Reading an antibody interface on a PTS sugar transporter

An arginine ringed by acidic antibody side chains stands out in this site, much of which is itself acidic. It belongs to the target, a PTS sugar transporter from Actinomycetes, or possibly one domain of it. The binder is an antibody Fv.

Target sequence: MRYRDETDPQRAARLHAKTREKDMATKAEKIVAGLGGIENIDEIEGCITRLRTEVHDASKVDEAALKAAGAHGVVKMGTAIQVVIGTDADPIAADIEDMM

Starting binder: VH: QVQLVQSGAEVKKPGSSVKVSCKASGYTSTSYSSSWVRQAPGQGLEYLGIIMFYSGRTNYNEKFKGRVTITADKSTSTAYMELSSLRSEDTAVYYCARRISSRLTGGKPIWVWGQGTMVTVSS VL: DVVMTQSPLSLPVTLGQPASISCRSSQSLEVLEGDNDLYWFQQRPGQSPRRLIYEASDRYSGVPDRFSGSGSGTDFTLKISRVEAEDVGVYYCMQRLLYPRTFGQGTKLEIK

A model of the two together, with the target as the first chain:
């Protein structure tokens, strides 16, 4: 009993994976909010360490909110918005695409 | 694998319209955007526009000044490009291209191209 | 619109020799972290365009390593270290930074 309660590697692995999935989804949601909401996002994709996005209304993009969500840098070129978020870019882009 | 199949070749008279279809099929028919590009005989590639499937929004190359209309039918995974007021210089092969979901590509910006549709405009 | 200018427009090459194609943009394609929204496509005779290089320098899977891309900002180069018969076709650069997406005029590679 003590061995299974304290050292169940399958349970620990499942908890770790579930926590990571929740953290990633929460970060994706914060980035969507910083981009002006899901209805404001026309395109999104991961590019190694950055999100490449196209938005409908650039005035709804909140750079401070994006930085608070973990962005290391944000570039706005008209409606083309580039967000550097690190090695999580691809899974975050995929999570955002799933919302769409 | 995603495949794009376009409608067949068309011969049109000046002043008429053409509507080319592009249907996605394969393991997943996920498509976040559908782009259209044309190529006149012996010439380079020219971008016509794009439709975003989620929002339905379009962005057109201003060169075509309201002659191009791009639409999509999500239920059939089909995009359409209509070009009106055809001129002889609109004779070209018309290609569709679609961006593949980041989950399927490992994050790479990959597009799949259709086989092309020859549109000939002649009197 | 971003103007993409390729040179040369016609490139006759002897088999086994190197080839170099230039692409220049009317404005910088550089984004954060030094990435560039510049792509190369190959179109063999009678075929649809085929993806070759993304982000100026990264090869797509299945592209032979004799193809390489380089450059940043406004000046980009595609090189083929040793041209093979299957490399015949037209090569296009494309910018994806801004709408409308725009292509270079194309460079026709031929075996002389």
């Amino acid at each position: 009993m003590r061995y299974r309660d304290e050292t169940d590697p399958q349970r620990a692995a499942r908890l770790h994976a579930k926590t990571r999935e929740k953290d990633m989804a929460t970060k994706a949601e914060k980035i969507v909010a910083g981009l002006g909401g899901i209805e404001n996002i026309d395109e999104i994709e991961g590019c190694i360490t950055r999100l490449r996005t196209e938005v409908h209304d650039a005035s709804k993009v909140d750079e401070a909110a994006l930085k608070a969500a973990g962005a290391h840098g944000v570039v706005k070129m008209g409606t083309a918005i580039q967000v550097v978020i690190g090695t999580d870019a691809d899974p975050i882009a995929a999570d955002i695409e799933d919302m769409m | 694998q995603v495949q794009l199949v376009q409608s067949g070749a068309e011969v049109k008279k000046p002043g008429s319209s053409v509507k080319v279809s592009c249907k996605a099929s394969g393991y997943t028919s996920t498509s976040y955007s559908s782009s259209w590009v044309r190529q006149a005989p012996g010439q380079g590639l020219e971008y016509l526009g794009i439709i975003m499937f989620y929002s339905g929004r379009t962005n057109y190359n201003e060169k075509f000044k309201g002659r191009v209309t791009i639409t999509a039918d999500k239920s059939t995974s089909t995009a359409y490009m209509e070009l009106s007021s055809l001129r002889s210089e609109d004779t070209a092969v018309y290609y569709c291209a679609r961006r593949i979901s980041s989950r399927l590509t490992g994050g790479k910006p990959i597009w799949v191209w259709g086989q092309g549709t020859m549109v000939t405009v002649s009197s | 619109d971003v103007v993409m200018t390729q040179s040369p427009l016609s490139l006759p090459v002897t088999l086994g020799q190197p080839a170099s194609i230039s692409c220049r943009s009317s404005q910088s394609l550089e984004v954060l972290e030094g990435d560039n929204d510049l792509y190369w496509f190959q179109q063999r005779p009678g075929q649809s365009p085929r993806r070759l290089i993304y982000e100026a320098s990264d090869r797509y899977s299945g592209v032979p390593d004799r193809f390489s891309g380089s450059g940043s900002g406004t000046d980009f180069t595609l090189k083929i270290s040793r041209v093979e018969a299957e490399d015949v076709g037209v090569y296009y650069c494309m910018q994806r930074l801004l709408y409308p997406r725009t292509f270079g005029q194309g460079t026709k590679l031929e075996i002389k």

That arginine is target R50, which forms salt bridges with light D35, D37 and E55. The heavy chain faces acidic target residues such as D42, E43, E45 and E97. Binder residues are marked heavy or light and numbered sequentially along each chain. All structures and binding effects here are predicted by computation, and none has been measured. Each step is compared with the parent, the best design so far.

What happens when heavy Y54F is combined with light R96G? The tyrosine, in CDR-H2, rests against target M100, while the arginine, in CDR-L3, forms a salt bridge with target E45 and lies against target R52. The pair is predicted to be deleterious, and the parent stays. The variant cannot be placed reliably on the target, so no contacts show whether the missing hydroxyl or the missing arginine side chain is responsible.

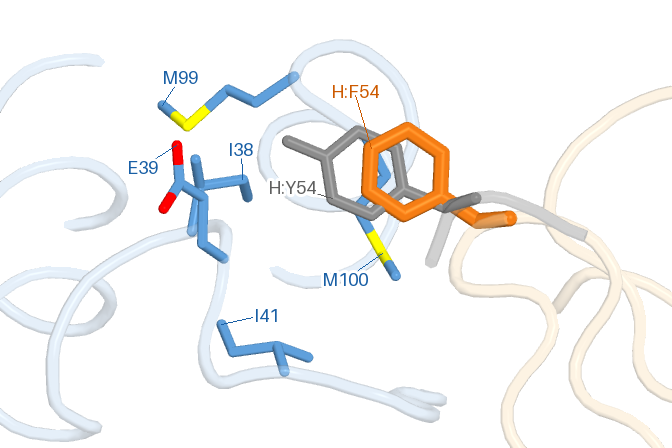
Heavy Y54F is shown with the old side chain in gray, the new one in orange, and target I38, E39, I41, M99 and M100 in blue. In every panel, a dashed line is a polar contact in that particular model; only those that persist from model to model count as bonds in the text.

How does light R96L fare alongside heavy S33H, which replaces a CDR-H1 serine hydrogen-bonded to target E43? Together they are predicted to be neutral, and neither is kept. The histidine packs against E43. The leucine retains the arginine's packing and main-chain hydrogen bond with target R52, but the salt bridge to target E45 goes, as does that between light D37 and R52. Removing a positive charge beside R52 may offset these losses.

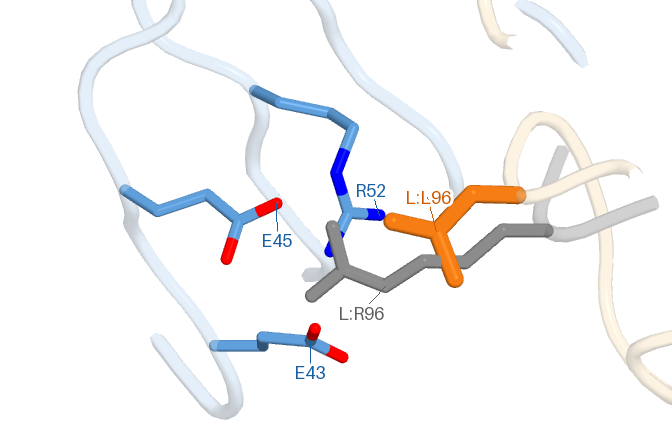
Light R96L is shown beside target E43, E45 and R52.

Light L98, in CDR-L3, leans on target M77. What does the larger side chain of light L98W do there? This variant is predicted to bind worse and is set aside. Its position on the target is uncertain, so crowding by the rigid indole ring is only a possible explanation.

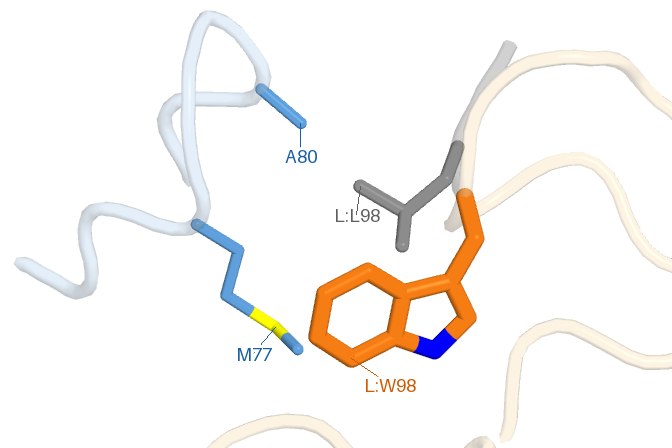
Light L98W is laid onto the parent's pose near target M77 and A80.

What about heavy R57Y, at a CDR-H2 arginine that pairs with target D42 and both touches and hydrogen-bonds to target H56? The substitution is predicted to be deleterious and is dropped. No dependable pose emerges, but tyrosine cannot form a salt bridge, so losing the charge beside D42 is a plausible cause.

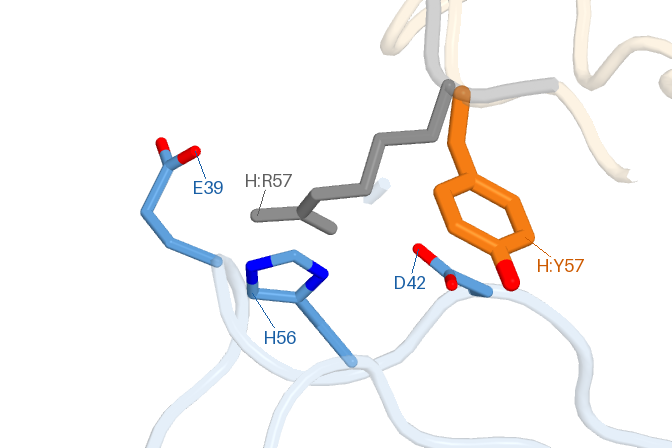
Heavy R57Y is overlaid on the parent's pose with target E39, D42 and H56.

What follows when heavy Y54R replaces the ring resting on target M100 with a long, charged side chain? The modelled interface improves greatly, and this variant becomes the parent. The arginine still touches M100, packs against target D42, and hydrogen-bonds to the backbone of target I38 and I41. Nearby contacts shift, with heavy Y32 gaining a hydrogen bond to target E97 and heavy R57 losing its own to target H56. The likely advantage is that arginine can reach backbone carbonyls and donate hydrogen bonds while its stem preserves the packing.

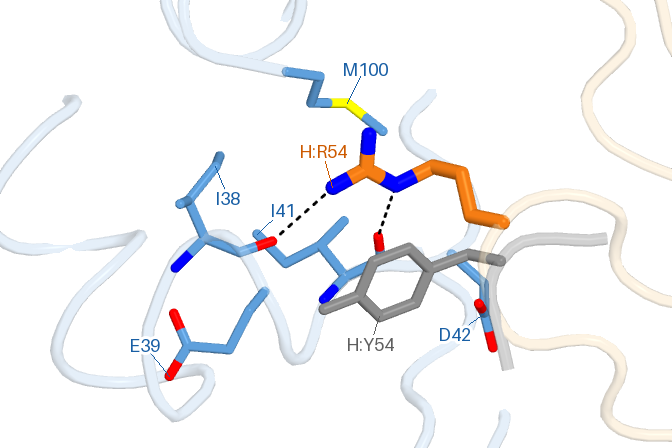
Heavy Y54R is shown with target I38, E39, I41, D42 and M100, the earlier binder laid onto the variant's pose.

Heavy M52, also in CDR-H2, now lies against target D42 and E54. How does heavy M52F compare? It is predicted to bind better and is carried forward. Phenylalanine touches the same residues, while hydrogen bonds from heavy K108 to target G46 and from light D35 to target T49 disappear. The contacts alone do not explain the gain, though a flat, rigid ring may fit this surface more snugly than flexible methionine.

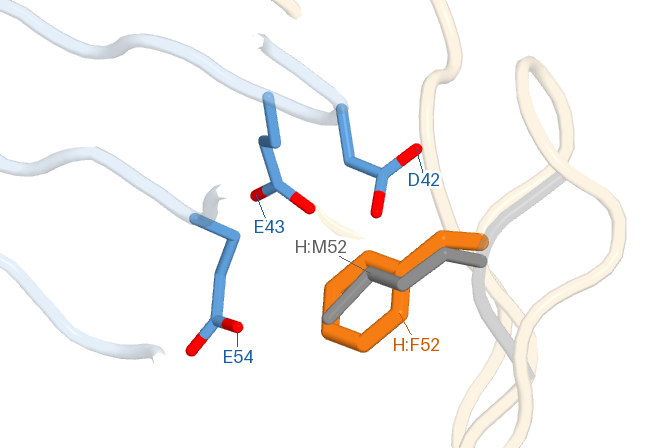
Heavy M52F is shown against target D42, E43 and E54.

With that ring lying on target D42 and E54, what does the polar substitution heavy F52Q bring? The modelled interface deteriorates, so phenylalanine stays. Glutamine touches target D42 and E43 and hydrogen-bonds to E43, but leaves E54, and the light chain loses packing on target G73 and M77. The new hydrogen bond apparently does not repay the lost packing.

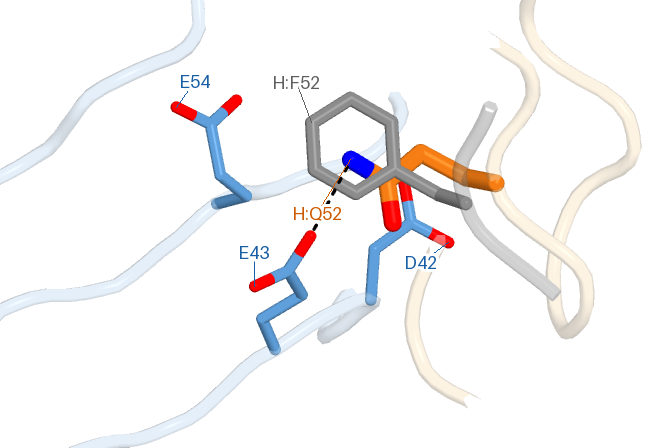
Heavy F52Q is shown with target D42, E43 and E54.

What comes of pairing heavy K108R in CDR-H3 with light D58N in CDR-L2? The lysine only grazes target G46, and the aspartate only grazes target I48. This step is predicted to be beneficial, and both substitutions enter the parent. The arginine hydrogen-bonds to the G46 backbone and forms a salt bridge with target D90, while the asparagine remains at the fringe of I48. Light D35 also regains its hydrogen bond to target T49. The contacts suggest a role for the arginine, but neither substitution is tested alone.

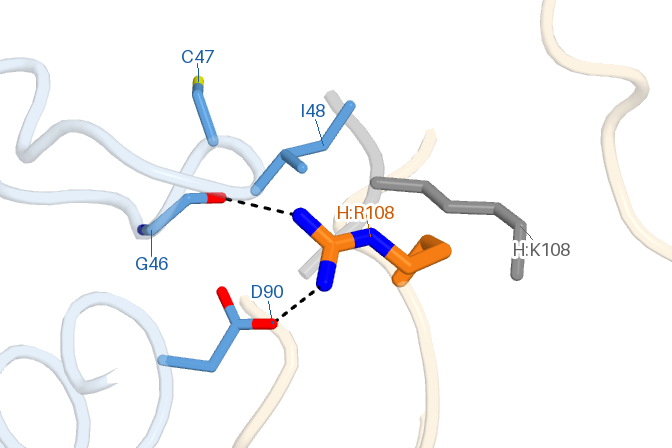
Heavy K108R is shown near target G46, C47, I48 and D90.

What if heavy R57N and light R96Y are made together? In this parent, heavy R57 pairs with target D42 and E54 and hydrogen-bonds to target T79 and the V55 backbone, while light R96 still pairs with target E45. The variant is predicted to bind far worse and is discarded. The asparagine makes only a hydrogen bond to the backbone of target H56, and the tyrosine stays against target R52 without bridging to E45. Removing both positive charges from an acidic surface probably accounts for the loss, in unknown shares.

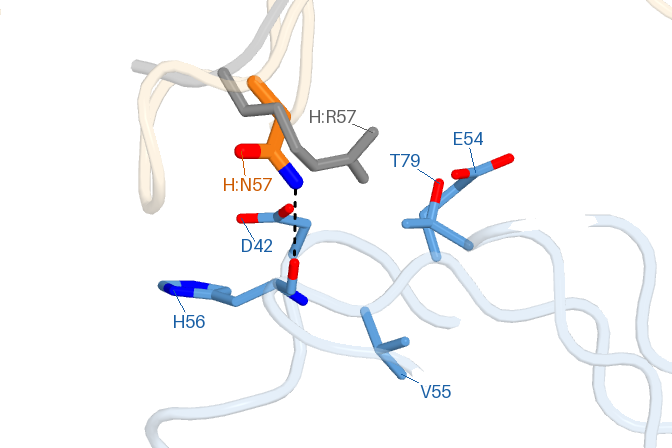
Heavy R57N is shown with target D42, E54, V55, H56 and T79.

Heavy S101, in CDR-H3, hydrogen-bonds to target E97. What is the effect of heavy S101H? It is predicted to be deleterious, and the serine remains. Histidine lies against E97 without the hydrogen bond, and heavy R103 no longer packs against that glutamate. A small hydroxyl seems to suit this spot better than a bulky ring.

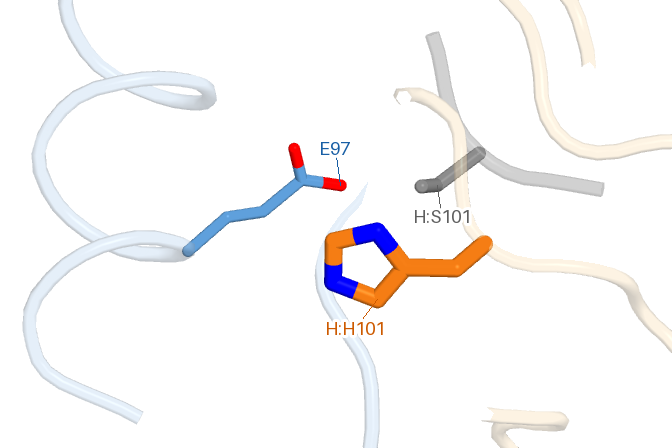
Heavy S101H is shown beside target E97.

How does heavy R57N behave when its partner is heavy Y32V? The CDR-H1 tyrosine touches target E43, E97 and M100 and hydrogen-bonds to E97, and the arginine holds target D42 and E54. The modelled interface deteriorates, leaving the parent unchanged. Valine reaches only E43, and asparagine settles against target H56 with no salt bridges. Both shorter side chains give up contacts, so either could contribute.

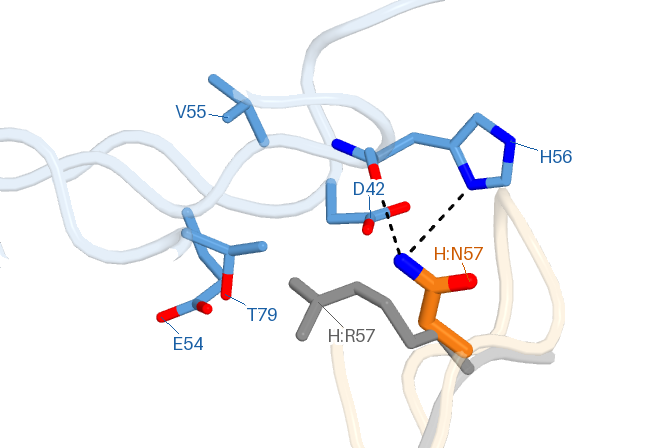
Heavy R57N is drawn among target D42, E54, V55, H56 and T79.

What happens when heavy S33G removes the side chain that hydrogen-bonds to target E43? The design is predicted to bind worse and is not kept. Glycine bonds to E43 through its own backbone, but neighboring heavy Y32 loses its hydrogen bond to target E97 and its contact with target M100. Since histidine is tolerated here in the earlier pair, having a side chain to steady the loop may matter more than the hydroxyl itself.

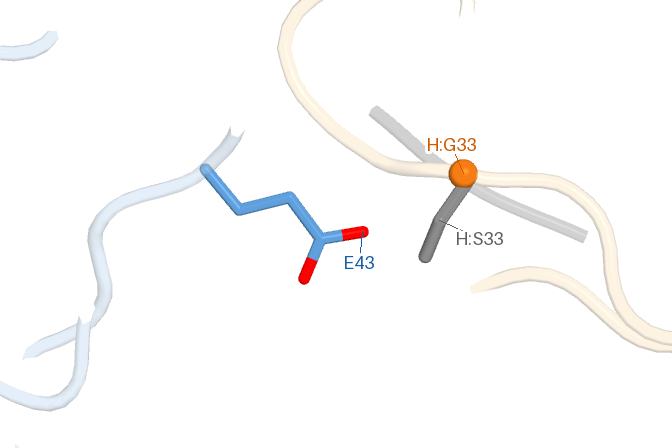
Heavy S33G is shown next to target E43.

And heavy Y32W, which enlarges the ring lying across target E43, E97 and M100? The substitution is predicted to be neutral, so the parent keeps tyrosine. Tryptophan reproduces the packing and the hydrogen bond to E97, and heavy R54 gains a salt bridge to target E39. Either aromatic hydrogen-bond donor appears able to do this job.

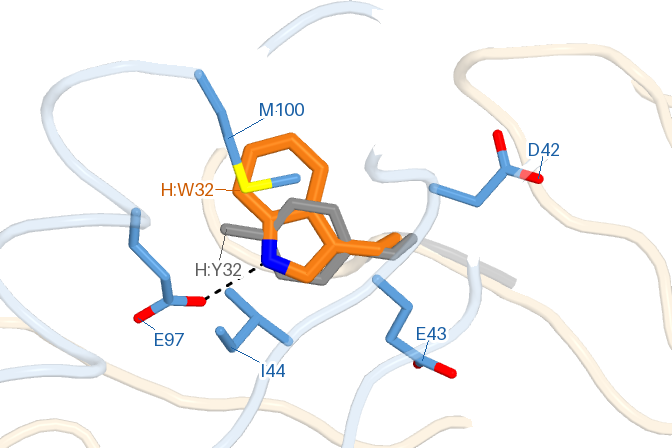
Heavy Y32W is shown with target D42, E43, I44, E97 and M100.

Heavy R103 extends from CDR-H3 to a target helix, pairing with D98, touching E97 and hydrogen-bonding to its backbone. What does heavy R103N change? The variant is predicted to bind worse, and the arginine stays. Asparagine finds no lasting contact with the target, and heavy S101 loses its hydrogen bond to E97. Length and charge probably both help hold this loop against the helix.

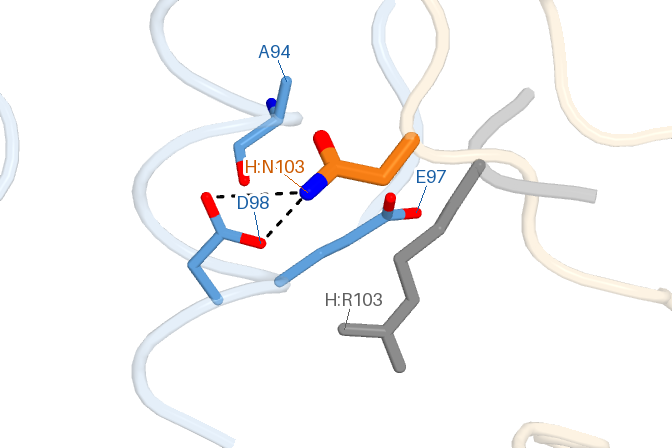
Heavy R103N is shown near target A94, E97 and D98.

How do heavy P109R and light D37T fare together? The CDR-H3 proline rests on target E45, while the CDR-L1 aspartate pairs with target R50 and R52 and hydrogen-bonds to target Q82. The combination is predicted to be deleterious and is dropped. The arginine keeps contact with E45 and adds a salt bridge to target E97, but the threonine merely brushes R52. Losing the aspartate's network may outweigh the new bridge, although replacing proline could also loosen the loop.

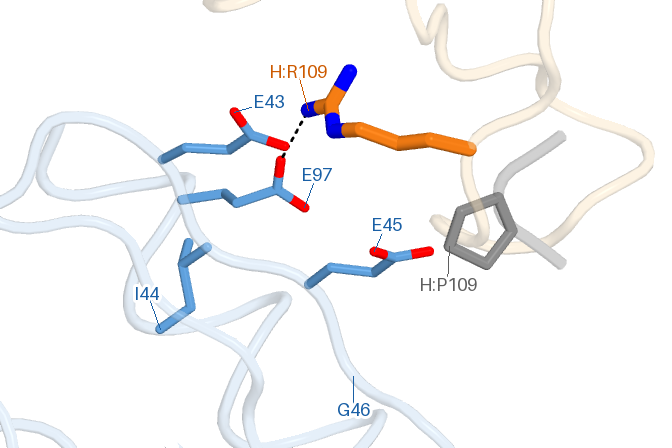
Heavy P109R is shown with target E43, I44, E45, G46 and E97.

The best design overall carries heavy M52F, Y54R and K108R with light D58N. It is predicted to bind far better than the start, and its interface is modelled with confidence.

Final binder: VH: QVQLVQSGAEVKKPGSSVKVSCKASGYTSTSYSSSWVRQAPGQGLEYLGIIFFRSGRTNYNEKFKGRVTITADKSTSTAYMELSSLRSEDTAVYYCARRISSRLTGGRPIWVWGQGTMVTVSS VL: DVVMTQSPLSLPVTLGQPASISCRSSQSLEVLEGDNDLYWFQQRPGQSPRRLIYEASNRYSGVPDRFSGSGSGTDFTLKISRVEAEDVGVYYCMQRLLYPRTFGQGTKLEIK

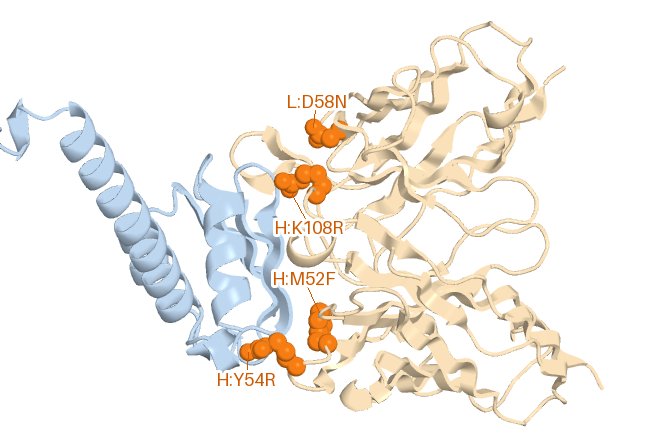
The whole final complex is shown with the target in pale blue, the binder in pale orange, and side chains that differ from the start as orange spheres.

The predictions favor long, positive heavy-chain side chains that reach the target's acids and its backbone. Heavy R54 bonds to the backbone of target I38 and I41, heavy R57 pairs with target D42 and E54, and heavy R103 pairs with target D98. Heavy R108 at target D90 fits the pattern, though it is tested only with light D58N. Among these charges, the models prefer phenylalanine at heavy 52, tyrosine or tryptophan at heavy 32, and serine at heavy 101, with serine also a sound choice at heavy 33.

On the light chain, the favored design keeps acidic D35, D37 and E55 around target R50, and L98 against target M77. The predictions argue against shortening or neutralizing the heavy-chain arginines at 57 and 103, adding bulk at heavy 101 or light 98, and placing glycine at heavy 33. They also disfavor trading the ring at heavy 52 for glutamine, even though that adds a hydrogen bond.